Reshaping a minibinder against a DUF2795 domain protein

The target was a DUF2795 domain-containing protein from Nocardiopsis, and the sequence used may represent just one domain of it.

Target sequence: MGVKRGVDGLRQILDAMDFPADKDTIVERALAADGDEEMLSALRSMPPADFNEPNEVLRAVPLPESEPRSHTESARARERGQEG

Starting binder, a minibinder of 93 residues: SPEERKRRGLIKFYDFIGEQKEPIEDILKEIVKNARSLDELDRGVDELKRRVERLVKIAGEYYGVEDVDRNIEIWSDWLDRTSKRWYRRKLAQ

The two are predicted to dock like this:
Amino acid sequence: MGVKRGVDGLRQILDAMDFPADKDTIVERALAADGDEEMLSALRSMPPADFNEPNEVLRAVPLPESEPRSHTESARARERGQEG
Amino acid sequence: SPEERKRRGLIKFYDFIGEQKEPIEDILKEIVKNARSLDELDRGVDELKRRVERLVKIAGEYYGVEDVDRNIEIWSDWLDRTSKRWYRRKLAQ
């Protein structure tokens, strides 16, 4: 069964969508694409909003990332002066 | 397993928050409907944001969700933006 899960699965669903899209449309597409229960419940927990592009949804959904932040943080530790 | 218990708690937490959508929207609609100034709107919205924050934190504790700050931020930002948009739309009519 090709159940979609996590941030990576959600990105795949969102990349196949037309934007702007509202929350209800995003939930419907995630359900149709076999999004798992955690993904669907997380999307449902968002406020009722319109989203202009996929990253807006990804920033508004409380799904855990598939990769550990410690790998990114190690690279970011070397890049801290990049922001500062 | 501990991982499955945590996932079930998270799903229950999300479902609970999703069930609060309509009550929160109804309260926001009343705040916007009754506001006669931006100051009155802002005070009402600020109170609603605090209620939502408390609700989310209590639910997180109940369902064992460690970090609910993102949920709070998302809802707080939505309340701020949507209240202003609805209020401006009201004034334009």

The site on the target comprised a helical stretch from Glu37 to Ser45, a loop carrying Met46, Pro47 and Pro48, and a segment from Leu58 to Pro62, where another helix gave way to a loop. The binder faced this surface with its first and third helices.

All structures and binding effects described here came from computational prediction, not laboratory measurement. Each candidate carried one substitution and was compared with the incumbent, the best design up to that point. A substitution was carried forward only if it improved the prediction.

1. The first candidate had serine in place of Arg81, a residue of the binder's third helix with no stable target contact. Serine versus the incumbent in predicted binding: a tie. The variant could not be placed on the target with confidence, so the tie was weak evidence that this position was tolerant.

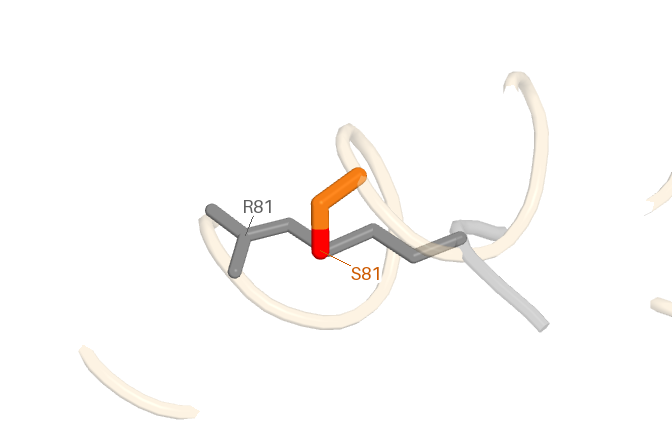
Serine in place of binder Arg81, with the old side chain gray and the new one orange; target residues, blue in close-ups, were too distant to draw here. Each close-up shows one of several predicted models, with close polar atoms joined by dashes; the text counts only contacts that most of the models share.

2. Histidine was tried in place of Arg7, which reached from the binder's first helix to form a salt bridge with target Glu38. Carrying histidine, the binder was predicted to attach with about equal firmness. His7 hydrogen-bonded to the same glutamate, and binder Ile74 gained packing against target Val61 and Pro62. One polar partner for the carboxylate apparently served about as well as another.

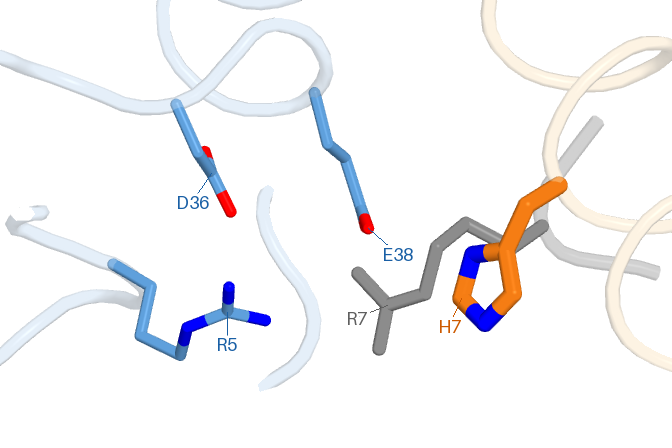
Histidine in place of binder Arg7, with target Arg5, Asp36 and Glu38.

3. This candidate had phenylalanine in place of Ile74, a third-helix residue resting against target Pro47 and Ala60. The bottom line was poorer predicted binding. No reliable bound arrangement emerged, so the cause was uncertain, though a rigid aromatic ring may have been too bulky for the space between those target residues.

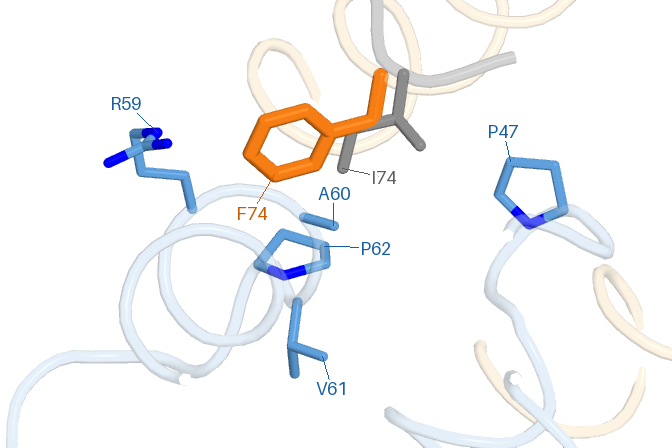
Phenylalanine in place of binder Ile74, with target Pro47 and Arg59 through Pro62.

4. Histidine went in place of Ile11, which lay in the binder's first helix against target Glu37 and Glu38. In predicted binding, the advantage went to the incumbent. The variant's position on the target was unresolved. Glutamate has a nonpolar stem beneath its charged tip, and isoleucine perhaps covered those stems better than a polar ring could.

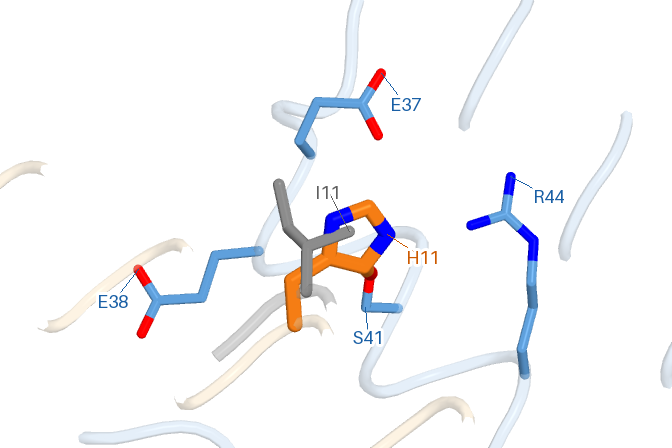
Histidine in place of binder Ile11, with target Glu37, Glu38, Ser41 and Arg44.

5. Next came leucine in place of Trp78. This third-helix tryptophan lay against target Pro47 and Pro48 and hydrogen-bonded to the backbone of the latter. Carrying leucine, the binder was expected to attach less firmly. The modelled complex was too uncertain to show new contacts. Proline rings pack well on aromatic faces, and a smaller aliphatic side chain probably offered a poorer surface.

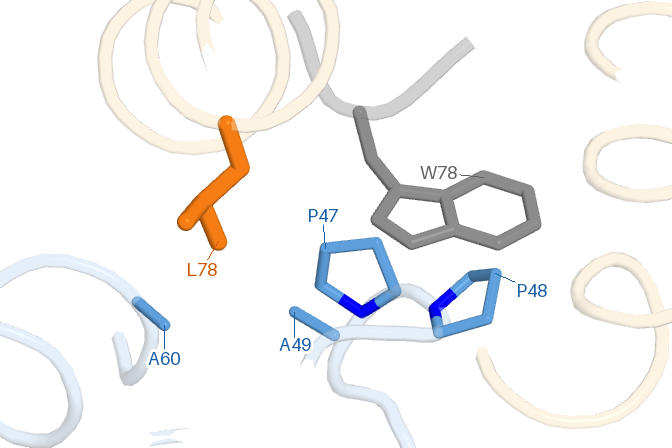
Leucine in place of binder Trp78, with target Pro47, Pro48, Ala49 and Ala60.

6. Lysine in place of Glu61 reversed a charge in the binder's second helix, at a position with no persistent target contact. The bottom line was improved predicted binding, and this candidate became the incumbent. Lys61 made no lasting contact either. Elsewhere, binder Ile74 gained packing on target Val61 and Pro62, while binder Arg7 lost its salt bridge to target Glu38. The same added packing had accompanied a tie in candidate 2, so the contacts did not explain the gain. An indirect effect of charge was possible.

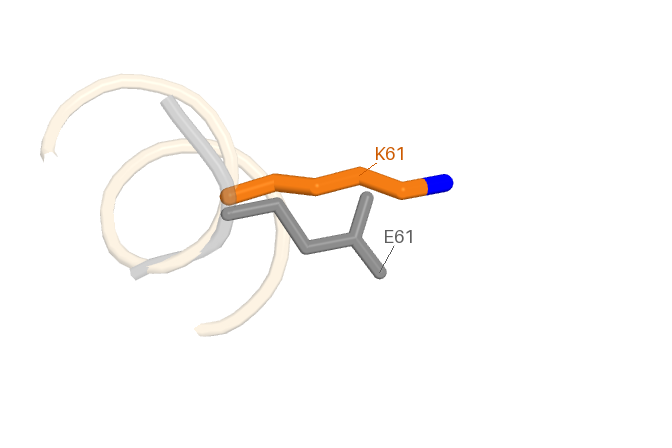
Lysine in place of binder Glu61, with the old binder overlaid on the new pose and no target residue nearby.

7. Threonine was tried in place of binder Ile74, which now touched target Pro47, Ala60, Val61 and Pro62. Against the incumbent, predicted binding was a tie. Thr74 kept the packing on Pro47 and Ala60 and added a hydrogen bond to the Ala60 backbone. Among other shifts, binder Asp15 exchanged a salt bridge with target Arg44 for a hydrogen bond to target Ser41. Compact and branched like isoleucine, threonine probably fitted where phenylalanine had not, with its hydroxyl offsetting the lost packing.

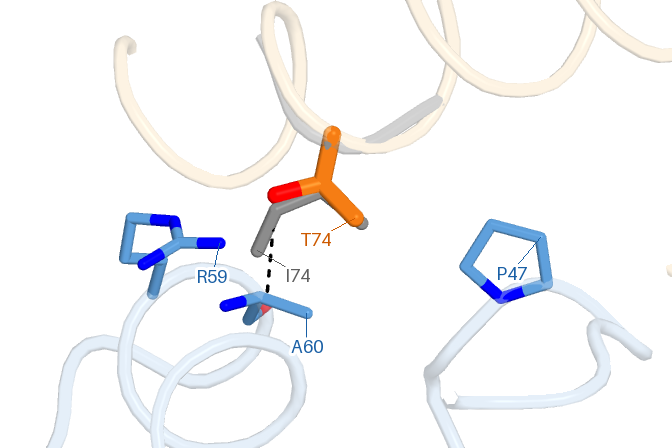
Threonine in place of binder Ile74, with the old binder overlaid on the new pose beside target Pro47, Arg59 and Ala60.

8. This candidate had serine in place of Lys21, a first-helix residue that touched target Pro48 and lay near target Lys23. Carrying serine, the binder was predicted to attach far more firmly, and it became the incumbent, with Lys61 retained. Ser21 hydrogen-bonded to target Lys23 and to the backbone of target Met46. Binder Arg7 regained its salt bridge with target Glu38 and binder Trp75 gained packing on Met46, although binder Trp78 lost its backbone hydrogen bond. The likely explanation was that a small hydroxyl side chain replaced repulsion between positive charges with favorable polar contacts.

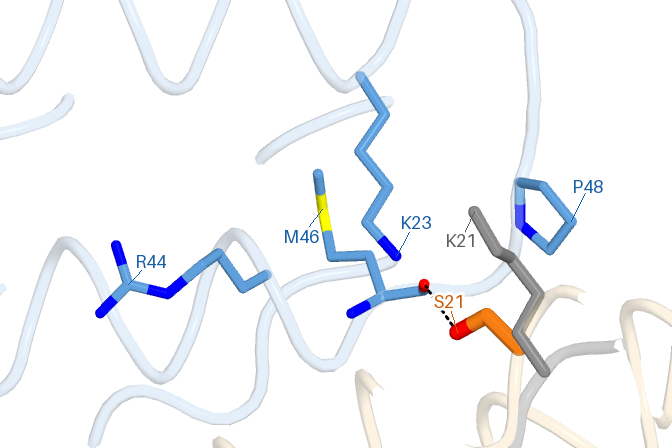
Serine in place of binder Lys21, with target Lys23, Arg44, Met46 and Pro48.

9. Asparagine went in place of Ile58, in the binder's second helix and without regular target contact. The bottom line was essentially unaffected predicted binding. Asn58 also stayed out of the interface, which probably explained why the change in polarity mattered little.

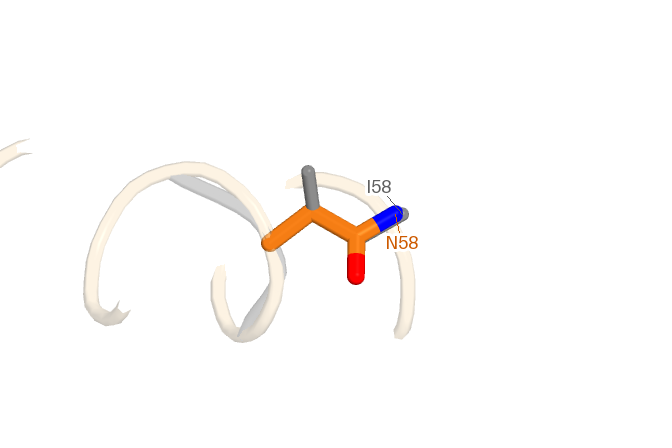
Asparagine in place of binder Ile58, with the old binder overlaid on the new pose and no target residue nearby.

10. Glutamate was tried in place of Arg70, a third-helix residue that hydrogen-bonded to the backbone of target Arg59 and leaned on target Pro62. In predicted binding, the incumbent held a large advantage. Glu70 only grazed target Val61 and Pro62, and binder Leu10, Asn71 and Ile74 all lost some packing. Arginine can donate hydrogen bonds to the carbonyl oxygens exposed at the end of a helix. The shorter, negative glutamate cannot, and may have been repelled as well.

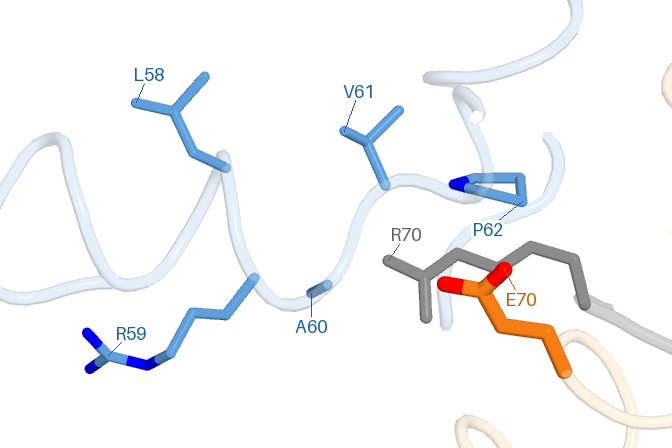
Glutamate in place of binder Arg70, with target Leu58 through Pro62.

11. Next came serine in place of Phe13, which sat in the binder's first helix without consistently touching the target. Carrying serine, the binder was expected to attach less firmly. Ser13 had no stable contact either, so the interface offered no explanation. The phenylalanine may have supported the binder's own fold.

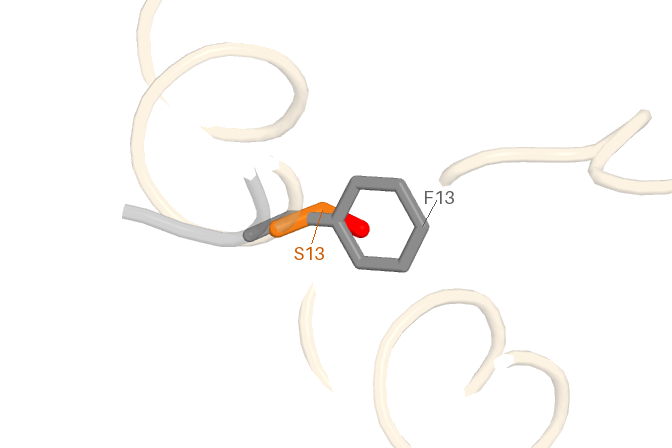
Serine in place of binder Phe13, with no target residue close enough to draw.

12. Methionine went in place of Glu25, a first-helix residue lying against target Pro48. The bottom line was little change in predicted binding. Met25 rested on the same proline, suggesting that this contact depended on the side chain's carbon atoms more than on its charge.

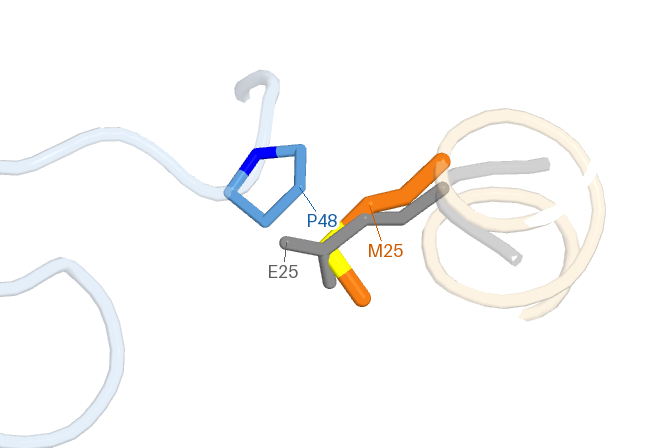
Methionine in place of binder Glu25, with target Pro48.

13. This candidate had tryptophan in place of binder Arg70, the residue bonded to the target's Arg59 backbone and touching its Pro62. In predicted binding, the advantage lay with the incumbent. Trp70 kept the proline contact but not the hydrogen bond, and among other shifts binder Tyr14 lost its hold on target Pro62. The retained packing may explain why tryptophan cost less than glutamate, while both results pointed to the value of arginine's backbone bond.

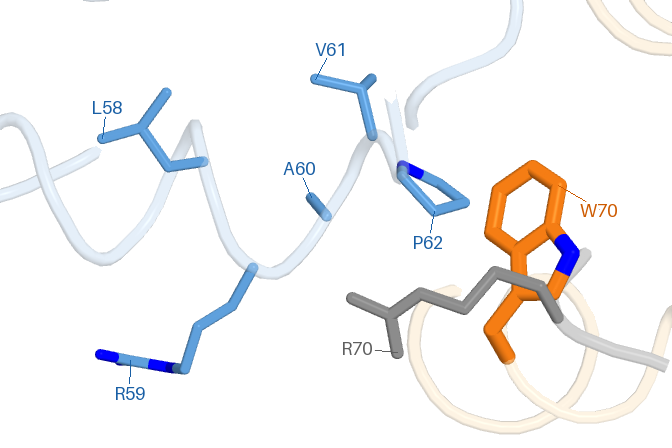
Tryptophan in place of binder Arg70, with target Leu58 through Pro62.

14. Tryptophan was tried in place of Gly18, a first-helix residue in only glancing contact with target Arg44 and Ser45. Carrying tryptophan, the binder was predicted to attach less firmly. Trp18 packed against Arg44, and binder Asp15 lost its salt bridge to that arginine, bonding to target Ser41 instead. Binder Ser21 also lost its bond to target Lys23, and binder Leu10 its contact with target Glu38. The large ring seemed to disturb more than it contributed.

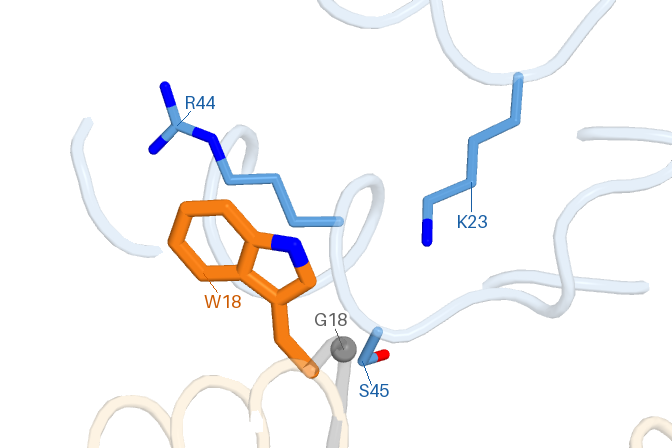
Tryptophan in place of binder Gly18, with target Lys23, Arg44 and Ser45.

15. Threonine went in place of Val68, a residue of the binder's third helix with no sustained target contact. The bottom line was about the same predicted binding. Thr68 remained off the interface, and binder Arg7 lost a salt bridge with target Asp36 at no evident cost. The similar shapes of valine and threonine probably eased the exchange.

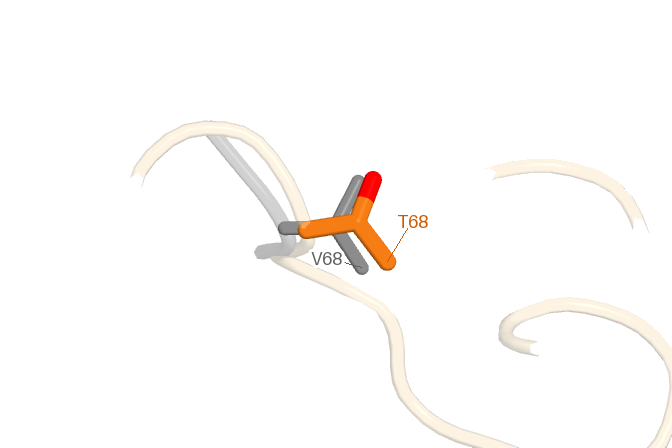
Threonine in place of binder Val68, with no target residue close enough to draw.

16. Next came serine in place of Trp75. This third-helix tryptophan hydrogen-bonded to the backbone of target Ser45 and covered target Met46, Pro47 and Pro48. In predicted binding, the advantage went to the incumbent by a wide margin. Ser75 made no stable target contact. It was presumably too short to reach the backbone and too small to replace the ring's packing surface.

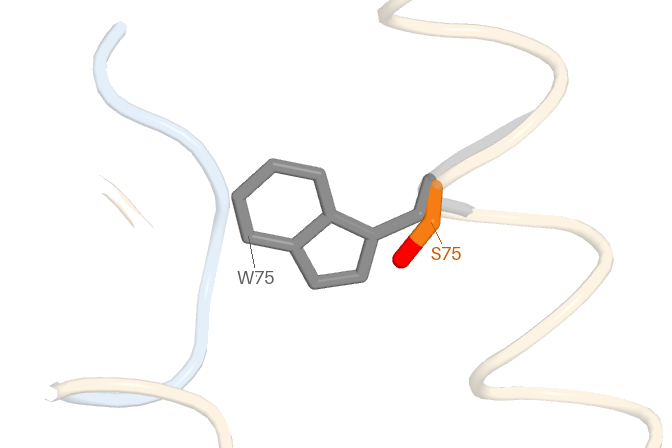
Serine in place of binder Trp75, with the old binder overlaid on the new pose and no target residue close enough to draw.

17. Isoleucine was tried in place of binder Trp78, which still lay across target Pro47 and Pro48. Carrying isoleucine, the binder was expected to attach far less firmly. Ile78 reached only Pro47, and binder Ile74 lost contact with target Val61. Together with the leucine result, this suggested that hydrophobicity alone was insufficient and that spanning both prolines took a broad ring.

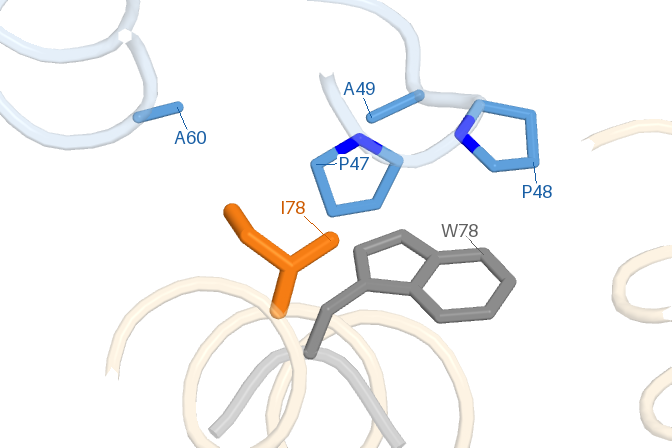
Isoleucine in place of binder Trp78, with target Pro47, Pro48, Ala49 and Ala60.

18. This candidate had phenylalanine in place of binder Glu25, the first-helix neighbor of target Pro48. The bottom line was essentially unchanged predicted binding. Phe25 touched that proline as glutamate and methionine had, so the position appeared to accept varied side chains without rewarding extra hydrophobicity.

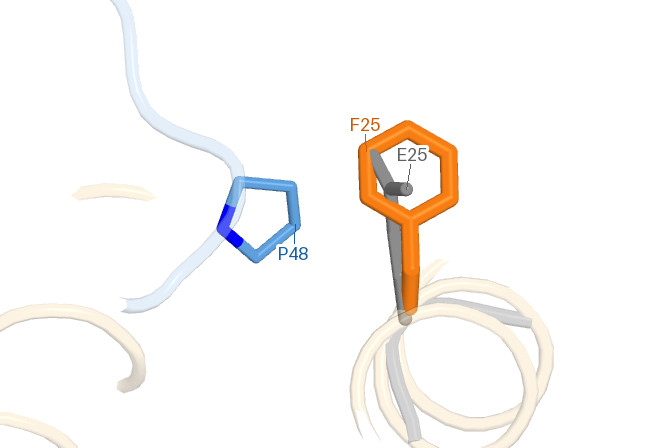
Phenylalanine in place of binder Glu25, with target Pro48.

The best design overall was candidate 8, with lysine in place of Glu61 and serine in place of Lys21. Its predicted binding was far better than that of the starting binder, and its interface was modelled with confidence.

Final binder: SPEERKRRGLIKFYDFIGEQSEPIEDILKEIVKNARSLDELDRGVDELKRRVERLVKIAGKYYGVEDVDRNIEIWSDWLDRTSKRWYRRKLAQ

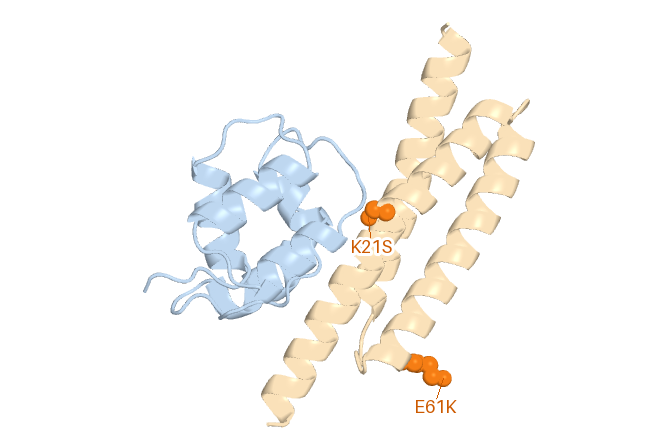
The whole final complex, with the target pale blue, the binder pale orange and the side chains that differ from the start as orange spheres.

For this target, the predictions favored broad aromatic side chains over the loop from Met46 to Pro48, supplied by binder Trp75 and Trp78. Against target Arg59 through Pro62, they favored a long hydrogen-bond donor, binder Arg70, and a compact branched residue at binder position 74, either isoleucine or threonine. In the binder's first helix, they favored nonpolar Ile11 against the target's glutamates and small, polar Ser21 beside target Lys23. Binder Tyr14 and Asp15 also made contacts, although neither was substituted, while positions 7 and 25 tolerated the alternatives tried.

Within the binder, the predictions argued against lysine at position 21, glutamate or tryptophan at 70, histidine at 11, bulky rings at 18 or 74, and small or aliphatic replacements for the two interface tryptophans. Away from the interface, they favored keeping Phe13 and adopting Lys61, for reasons the contacts did not reveal.